Engineer: The binder covers a mostly helical surface, with an adjoining strand and loops, on a DNA primase/nucleoside triphosphatase C-terminal domain-containing protein from Streptomycetaceae.

The target sequence is: MRIATTAYAETEDHIGRFLGESCRIEPGLRAEQAGLYAAYKRWCQSEGAPAVSSRAFAARVREVMGLASPKEMILSNQRKYYPGIGLVADEETA

The starting minibinder is: SMPEARRLHRRVRNPRAKRLLKIFADLAERLPRVKQIRKGRAMIANLRSFLRRFGGDRAVRRMIEVLLRIIERTVRIVEREARARQ

Backbone model:
């Protein structure tokens, strides 16, 4: 089953921007899958952009990060993590 | 300059690096409008990490160096403007 390419391509710009300006991309870091999606949704609200589904977001993040398959995710305590991404703490607490 | 960065981007062959670098080029172009120093600093840190991982490719290394100069200059301008308003 193929997902619509045009809609996916358009949202890739927003997701890439979120990762590049709001996250740390560095080997050795990890970010919980659900937590990263939550941060992305907050970023979309601040940008005035509609958020995509969690499935579409996860697929794009793996593509941007060069994670070839879901097997490269870190599984710990029944939670999945993206390797190489760090969530930035709230700017007010930093 | 942004035109220089875009020319170098066309030379990047590695699809993963090419995709990531387009993201950072687009962000660098937006940065002066949004006046968000913290986002600029995050971009600098991310580009330096990317340079370490993919800088073996000459086009990638040169493009990252151009982008870093642009972003760092923008951050300095925004910081100077903020200080002048005090």
């Amino acid at each position: 089953m193929r997902i619509a390419t045009t809609a996916y391509a358009e949202t890739e710009d927003h997701i890439g921007r979120f990762l590049g300006e709001s996250c740390r991309i560095e080997p050795g870091l990890r970010a919980e899958q659900a937590g990263l999606y939550a941060a992305y949704k907050r970023w979309c609200q601040s940008e005035g952009a509609p958020a995509v589904s969690s499935r579409a977001f996860a697929a794009r993040v793996r593509e941007v990060m060069g994670l070839a398959s879901p097997k490269e995710m870190i599984l710990s305590n029944q939670r999945k993590y993206y390797p190489g991404i760090g969530l930035v703490a709230d700017e007010e607490t930093a | 300059s942004m035109p220089e960065a875009r020319r170098l981007h066309r030379r990047v062959r590695n699809p993963r690096a090419k995709r990531l670098l387009k993201i950072f080029a687009d962000l660098a172009e937006r940065l002066p409008r949004v006046k968000q120093i913290r986002k600029g600093r995050a971009m600098i840190a991310n580009l330096r990490s990317f340079l370490r991982r993919f800088g073996g490719d000459r086009a990638v290394r040169r493009m990252i160096e151009v982008l870093l100069r642009i972003i760092e200059r923008t951050v300095r301008i925004v910081e100077r403007e903020a200080r002048a308003r005090q």

Analyst: The binder meets that surface with its second and third helices. All structures and binding effects here are computed rather than measured, so they may be mistaken. Each variant is compared with the incumbent, the best design so far.

Engineer: What does R16K do in helix 2, where binder Arg16 rests against target Gly66?

Analyst: The modelled interaction gets stronger, and this becomes the incumbent. Lys16 hydrogen-bonds to the backbone of target Met65, although the binder loses some packing against target Glu63 and Val64. The shorter side chain may suit that backbone site better.

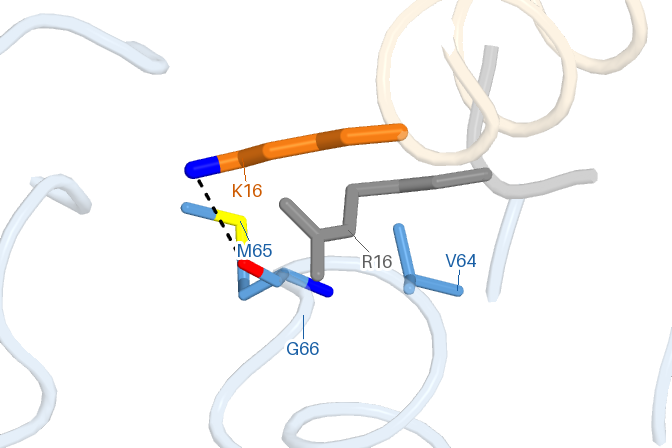
R16K beside target Val64, Met65 and Gly66, with the old side chain gray, the new one orange and target residues blue. The close-ups each come from a single predicted structure, whose polar contacts are dashed; the text follows the consensus of the predictions, so the two can differ.

Engineer: And R19N+L27Q? Binder Arg19 hydrogen-bonds to the backbone of target Glu63, while Leu27 lies against target Arg17, Gly20 and Glu21.

Analyst: This variant is predicted to bind far worse, with no reliable placement on the target. Shortening one helix 2 contact and making another polar could both hurt, but their effects can't be separated.

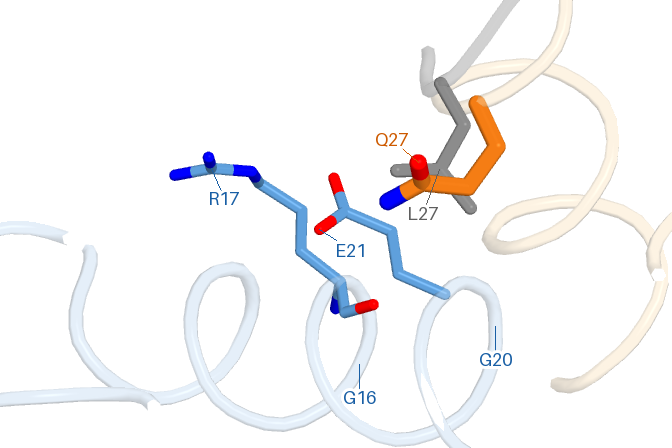
L27Q with target Gly16, Arg17, Gly20 and Glu21.

Engineer: In helix 3, binder Ala42 grazes target Gly20 and Glu21, and Ala45 sits against target Arg24. How does A42V+A45R fare?

Analyst: It is predicted to be neutral and isn't kept. Val42 contacts target Glu21 and Ser22, and binder Met43 also reaches Glu21. Arg45 still touches target Arg24, so repulsion between their positive charges may offset the added packing.

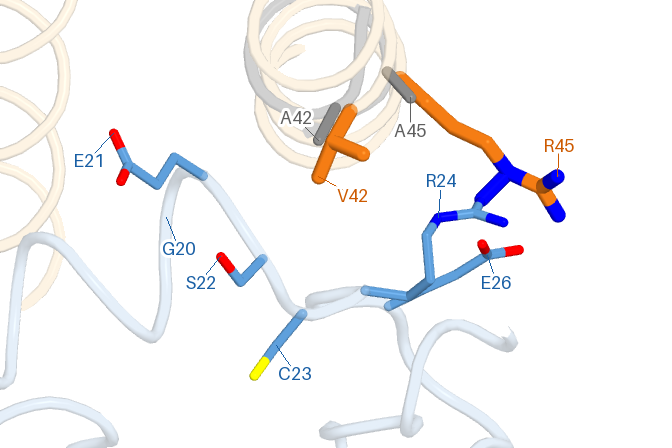
A42V+A45R with target Glu21, Ser22 and Arg24.

Engineer: What about S49W? Binder Ser49, in helix 3, only brushes target Ile25, Glu26 and Pro27.

Analyst: It underperforms badly in silico. No dependable bound arrangement emerges, possibly because tryptophan's large rings don't fit so close to the target's strand and loop.

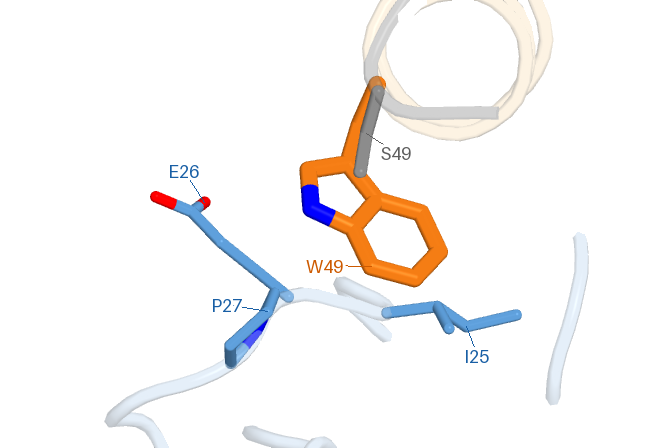
S49W with target Ile25, Glu26 and Pro27.

Engineer: K16F+R19Y replaces the binder residues that hydrogen-bond to the target backbone at Met65 and Glu63. What happens?

Analyst: The modelled interaction gets much weaker, and the binder's position becomes uncertain. Rigid aromatic rings may be unable to reproduce the bonds made by flexible, positively charged side chains.

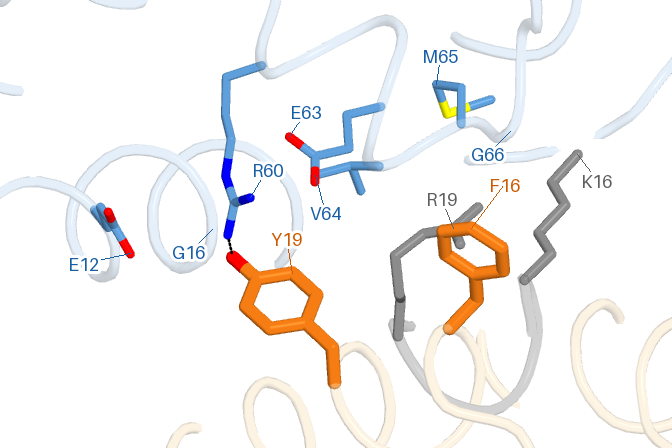
K16F+R19Y with target Glu63, Val64, Met65 and Gly66.

Engineer: How about R38H+M43H in helix 3? Binder Arg38 forms a salt bridge with target Glu92, and Met43 lightly touches target Gly20.

Analyst: The pair is predicted to be strongly deleterious. His38 has no stable partner, while His43 hydrogen-bonds to target Gly20's backbone and contacts Glu21. Binder Phe24 loses its packing against Gly20. The new contacts apparently don't repay the losses.

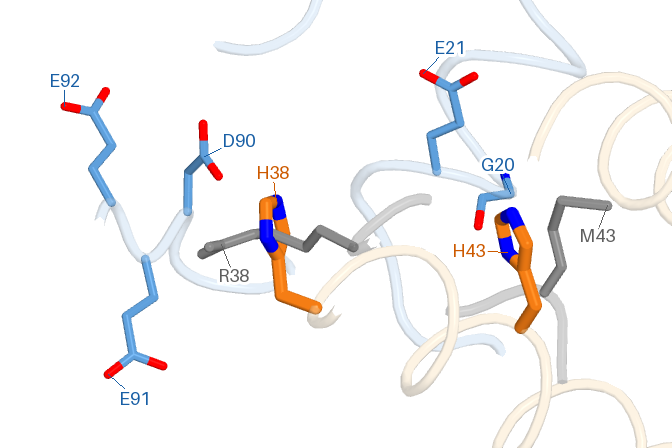
R38H+M43H with target Gly20, Glu21 and Glu92.

Engineer: Binder Asn46, in helix 3, hydrogen-bonds to the target backbone at Gly20, Cys23 and Ile25 and leans on Arg24. Binder Ser49 skims target Ile25 through Pro27. What does N46Q+S49N do?

Analyst: It is far inferior by the score, and its contacts can't be assigned reliably. Backbone hydrogen bonds demand precise geometry, so glutamine's extra carbon could disrupt them, though a larger residue at position 49 may also contribute.

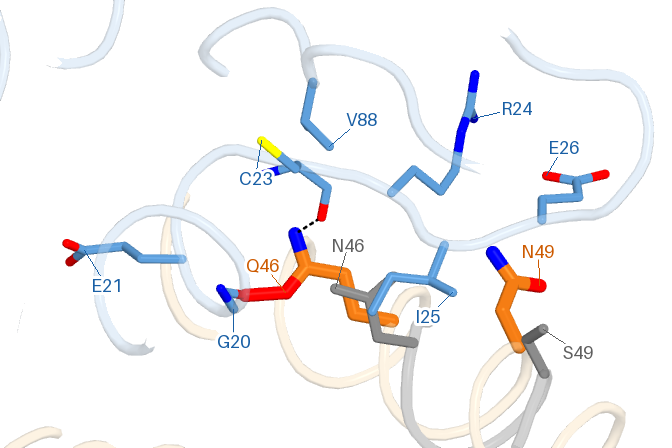
N46Q+S49N with target Gly20, Cys23, Arg24 and Ile25.

Engineer: And F24H+A42V? Binder Phe24, in helix 2, lies against target Gly20, and Ala42 just reaches target Gly20 and Glu21.

Analyst: This variant is predicted to bind better, and both mutations join the incumbent. His24 makes only glancing contact, Val42 nestles against target Glu21 and Val88, and binder Leu20 gains target Ile25. Binder Arg38 loses its bridge to target Glu92. Valine may fill space that alanine leaves open, but neither mutation can take the credit alone.

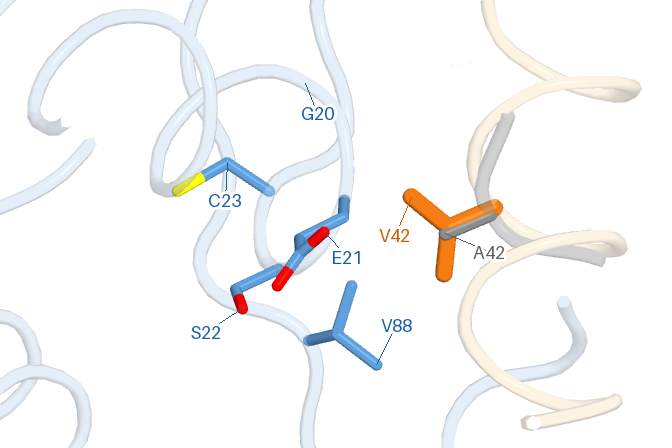
A42V with target Gly20, Glu21 and Val88.

Engineer: Binder Arg30, in helix 2, touches the like-charged target Arg17. Binder Arg38 now bonds to target Ala89's backbone and pairs with Asp90. What comes of R30E+R38Y?

Analyst: Predicted binding is far worse, with no trustworthy bound structure. Glutamate should complement target Arg17, but any benefit may be outweighed by losing Arg30's packing or Arg38's polar contacts.

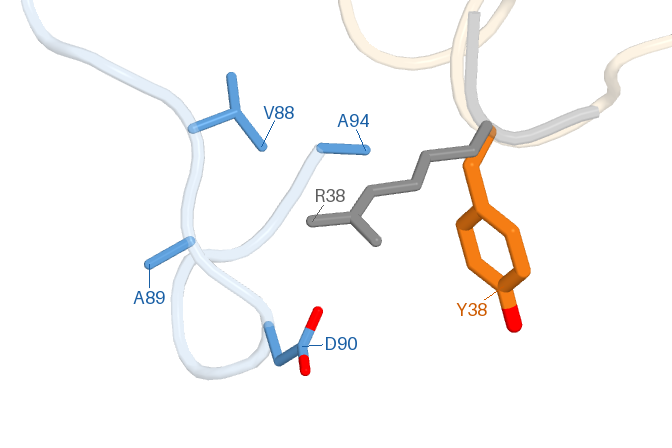
R38Y, laid onto the incumbent's pose, with target Val88, Ala89 and Asp90.

Engineer: What about R19Y alone, replacing the binder arginine that bonds to target Glu63's backbone?

Analyst: It underperforms in silico. Tyr19 settles against target Val64 without that hydrogen bond, and binder Ile23 loses its own contact with Val64. The ring seems to trade a useful bond for packing that a neighbor already supplies.

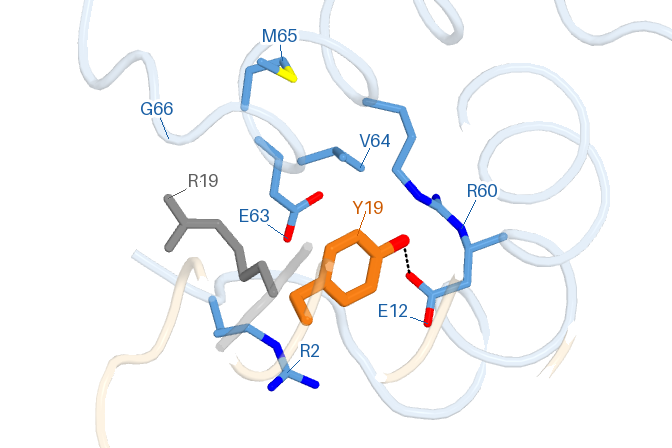
R19Y with target Arg60, Glu63 and Val64.

Engineer: Binder Asp57 sits in a loop with no lasting target contact. How does D57E compare?

Analyst: It is about level by the score, so the incumbent stays. Glu57 finds no partner either, which probably explains the result, although binder Lys16 loses packing against target Met65.

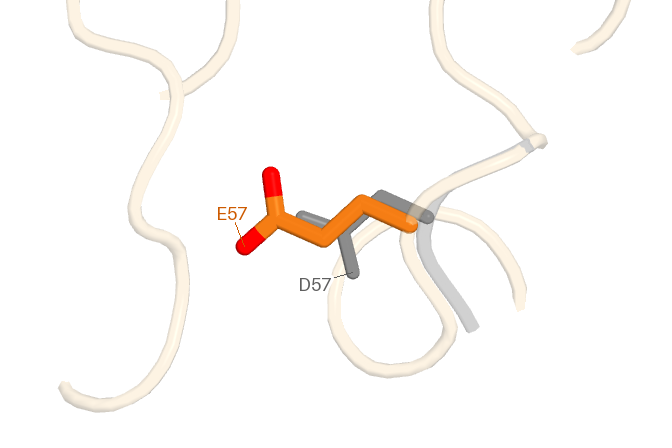
D57E, with no target residue near enough to draw.

Engineer: And A45E+N46Y? Both binder residues touch target Arg24, and Asn46 hydrogen-bonds to it as well as to the target backbone at Gly20, Cys23 and Ile25.

Analyst: The modelled interaction gets much weaker, leaving no convincing placement. Tyrosine probably can't reproduce asparagine's compact bonding network, whatever attraction glutamate offers target Arg24. Again, the mutations aren't separated.

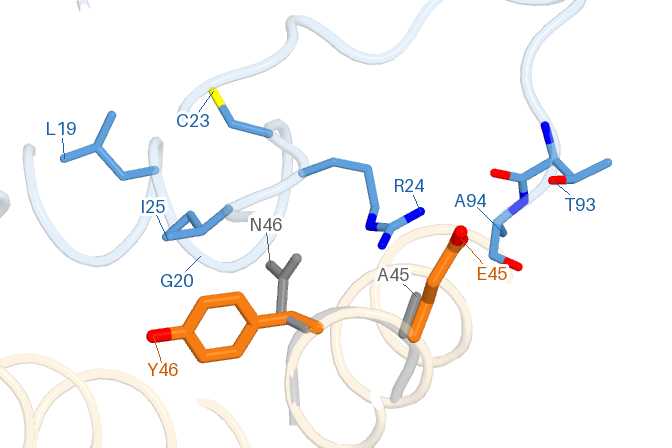
A45E+N46Y, laid onto the incumbent's pose, with target Gly20, Cys23, Arg24 and Ile25.

Engineer: What does E29D+A45R do? Binder Glu29, in helix 2, has no regular target partner, while Ala45 contacts target Arg24.

Analyst: It is predicted to be neutral and is set aside. Asp29 stays off the interface. Arg45 forms a salt bridge with target Glu26 but lies against positive Arg24, which loses its hydrogen bond with binder Asn46. Those effects may cancel.

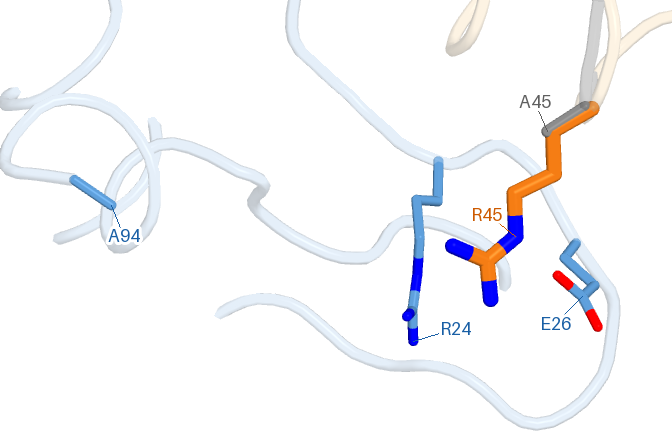
A45R with target Arg24 and Glu26.

Engineer: How about Q36S+R53Q? Binder Gln36 is a loop residue with no persistent contact, and Arg53, in helix 3, rests on target Pro27.

Analyst: It outperforms the incumbent in silico and replaces it. Ser36 remains out of contact and Gln53 still rests on target Pro27, so the contacts don't explain the gain.

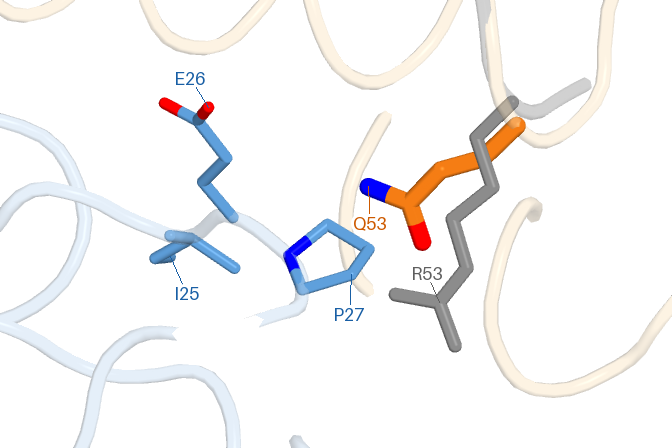
R53Q with target Ile25, Glu26 and Pro27.

Engineer: Binder Gly40, in helix 3, doesn't consistently touch the target. Does G40A matter?

Analyst: Predicted binding is about the same, and glycine stays. Ala40 also lacks a partner. Alanine generally favors helices, but no benefit shows here.

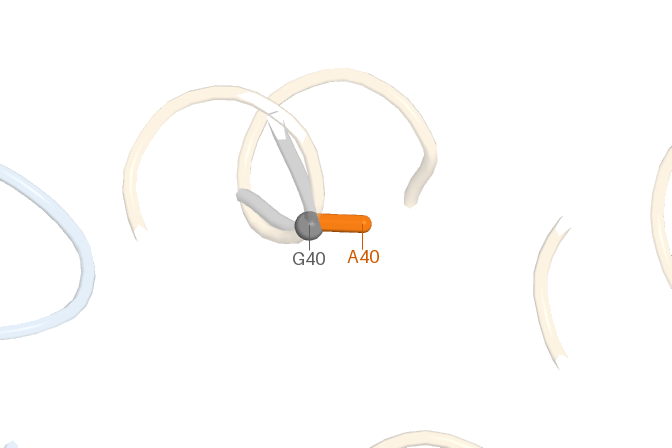
G40A, with no target residue close enough to show.

Engineer: And R52K, where binder Arg52 in helix 3 forms a salt bridge with target Glu26?

Analyst: It performs about equally in silico and isn't adopted. Lys52 holds no steady contact, suggesting that this bridge contributes little. Binder Asp26 also no longer sits near the like-charged target Asp13, which might compensate.

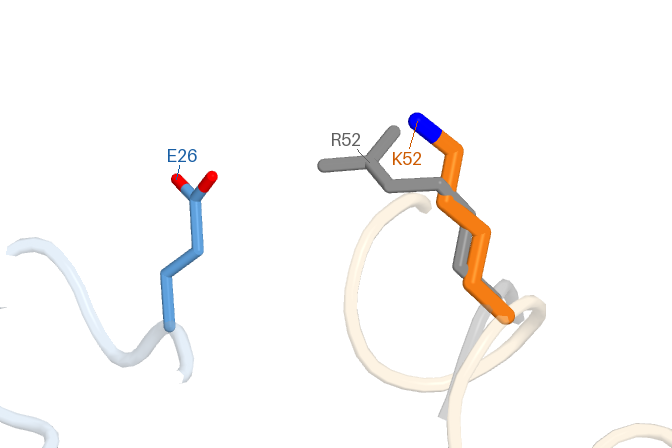
R52K with target Glu26.

Engineer: What of A5L in helix 1, where binder Ala5 has no sustained target contact?

Analyst: The modelled interaction is essentially unchanged, so alanine remains. Leu5 doesn't engage the target either, the likely reason, though binder Ala45 loses a backbone hydrogen bond to target Arg24.

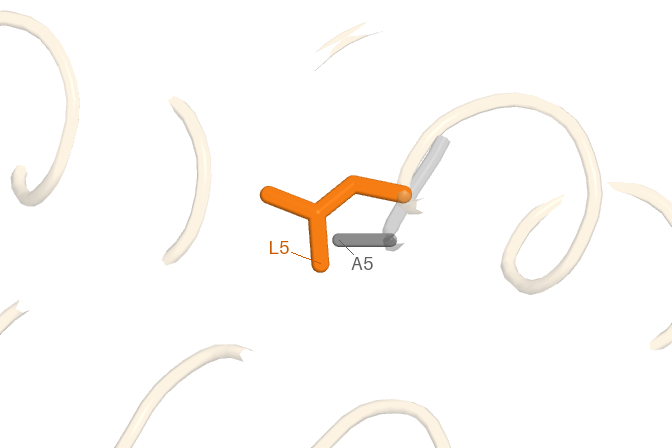
A5L, with no target residue within drawing range.

Engineer: How does K35R+F50L fare? Binder Lys35 is in a loop without a target partner, and Phe50, in helix 3, presses on target Ile25.

Analyst: It is predicted to be neutral and isn't carried forward. Neither new residue holds a contact, but binder Leu20 gains target Val64 and binder Ser49 hydrogen-bonds to target Glu26. Such adjustments may make up for the missing ring.

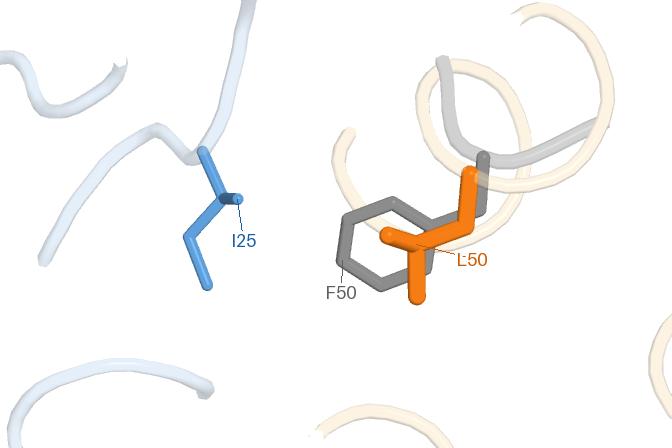
F50L with target Ile25.

Engineer: Which design is best overall?

Analyst: The one carrying R16K+F24H+Q36S+A42V+R53Q, which has a confidently modelled interface and is predicted to bind far better than the start.

Its sequence is: SMPEARRLHRRVRNPKAKRLLKIHADLAERLPRVKSIRKGRVMIANLRSFLRQFGGDRAVRRMIEVLLRIIERTVRIVEREARARQ

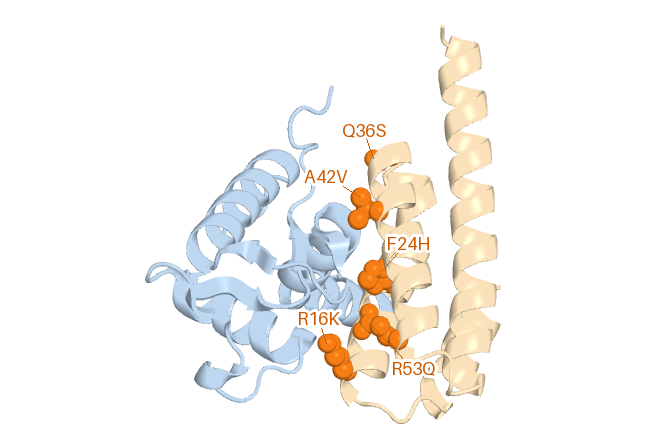
The whole final complex, with the target pale blue, the binder pale orange and side chains that differ from the start as orange spheres.

Engineer: So what does this target want from a binder?

Analyst: The predictions favor side chains that reach its exposed backbone. Binder Asn46 bonds to target Gly20, Cys23 and Ile25, Arg19 bonds to target Glu63, and Lys16 sits at target Met65. Single mutations support lysine over arginine at binder position 16 and arginine over tyrosine at 19. The case for Asn46 rests on its contacts and on paired mutations.

Around these, the favored design lays nonpolar side chains on the target: Ile23 on target Gly16 and Val64, Leu27 and Val42 on target Glu21, and Leu20 on target Ile25. Binder Lys39 pairs with target Glu21 and Glu47, though no variant tests it. Binder His24 with Val42, and Ser36 with Gln53, are supported only as pairs.

The predictions argue against a bulky ring at binder position 49 or 19 and, less directly, against enlarging Asn46, making Leu27 polar or replacing Arg38. Gaining or losing a salt bridge to target Glu26 comes with little computed change, so they favor preserving backbone hydrogen bonds and close fit over adding charge pairs there.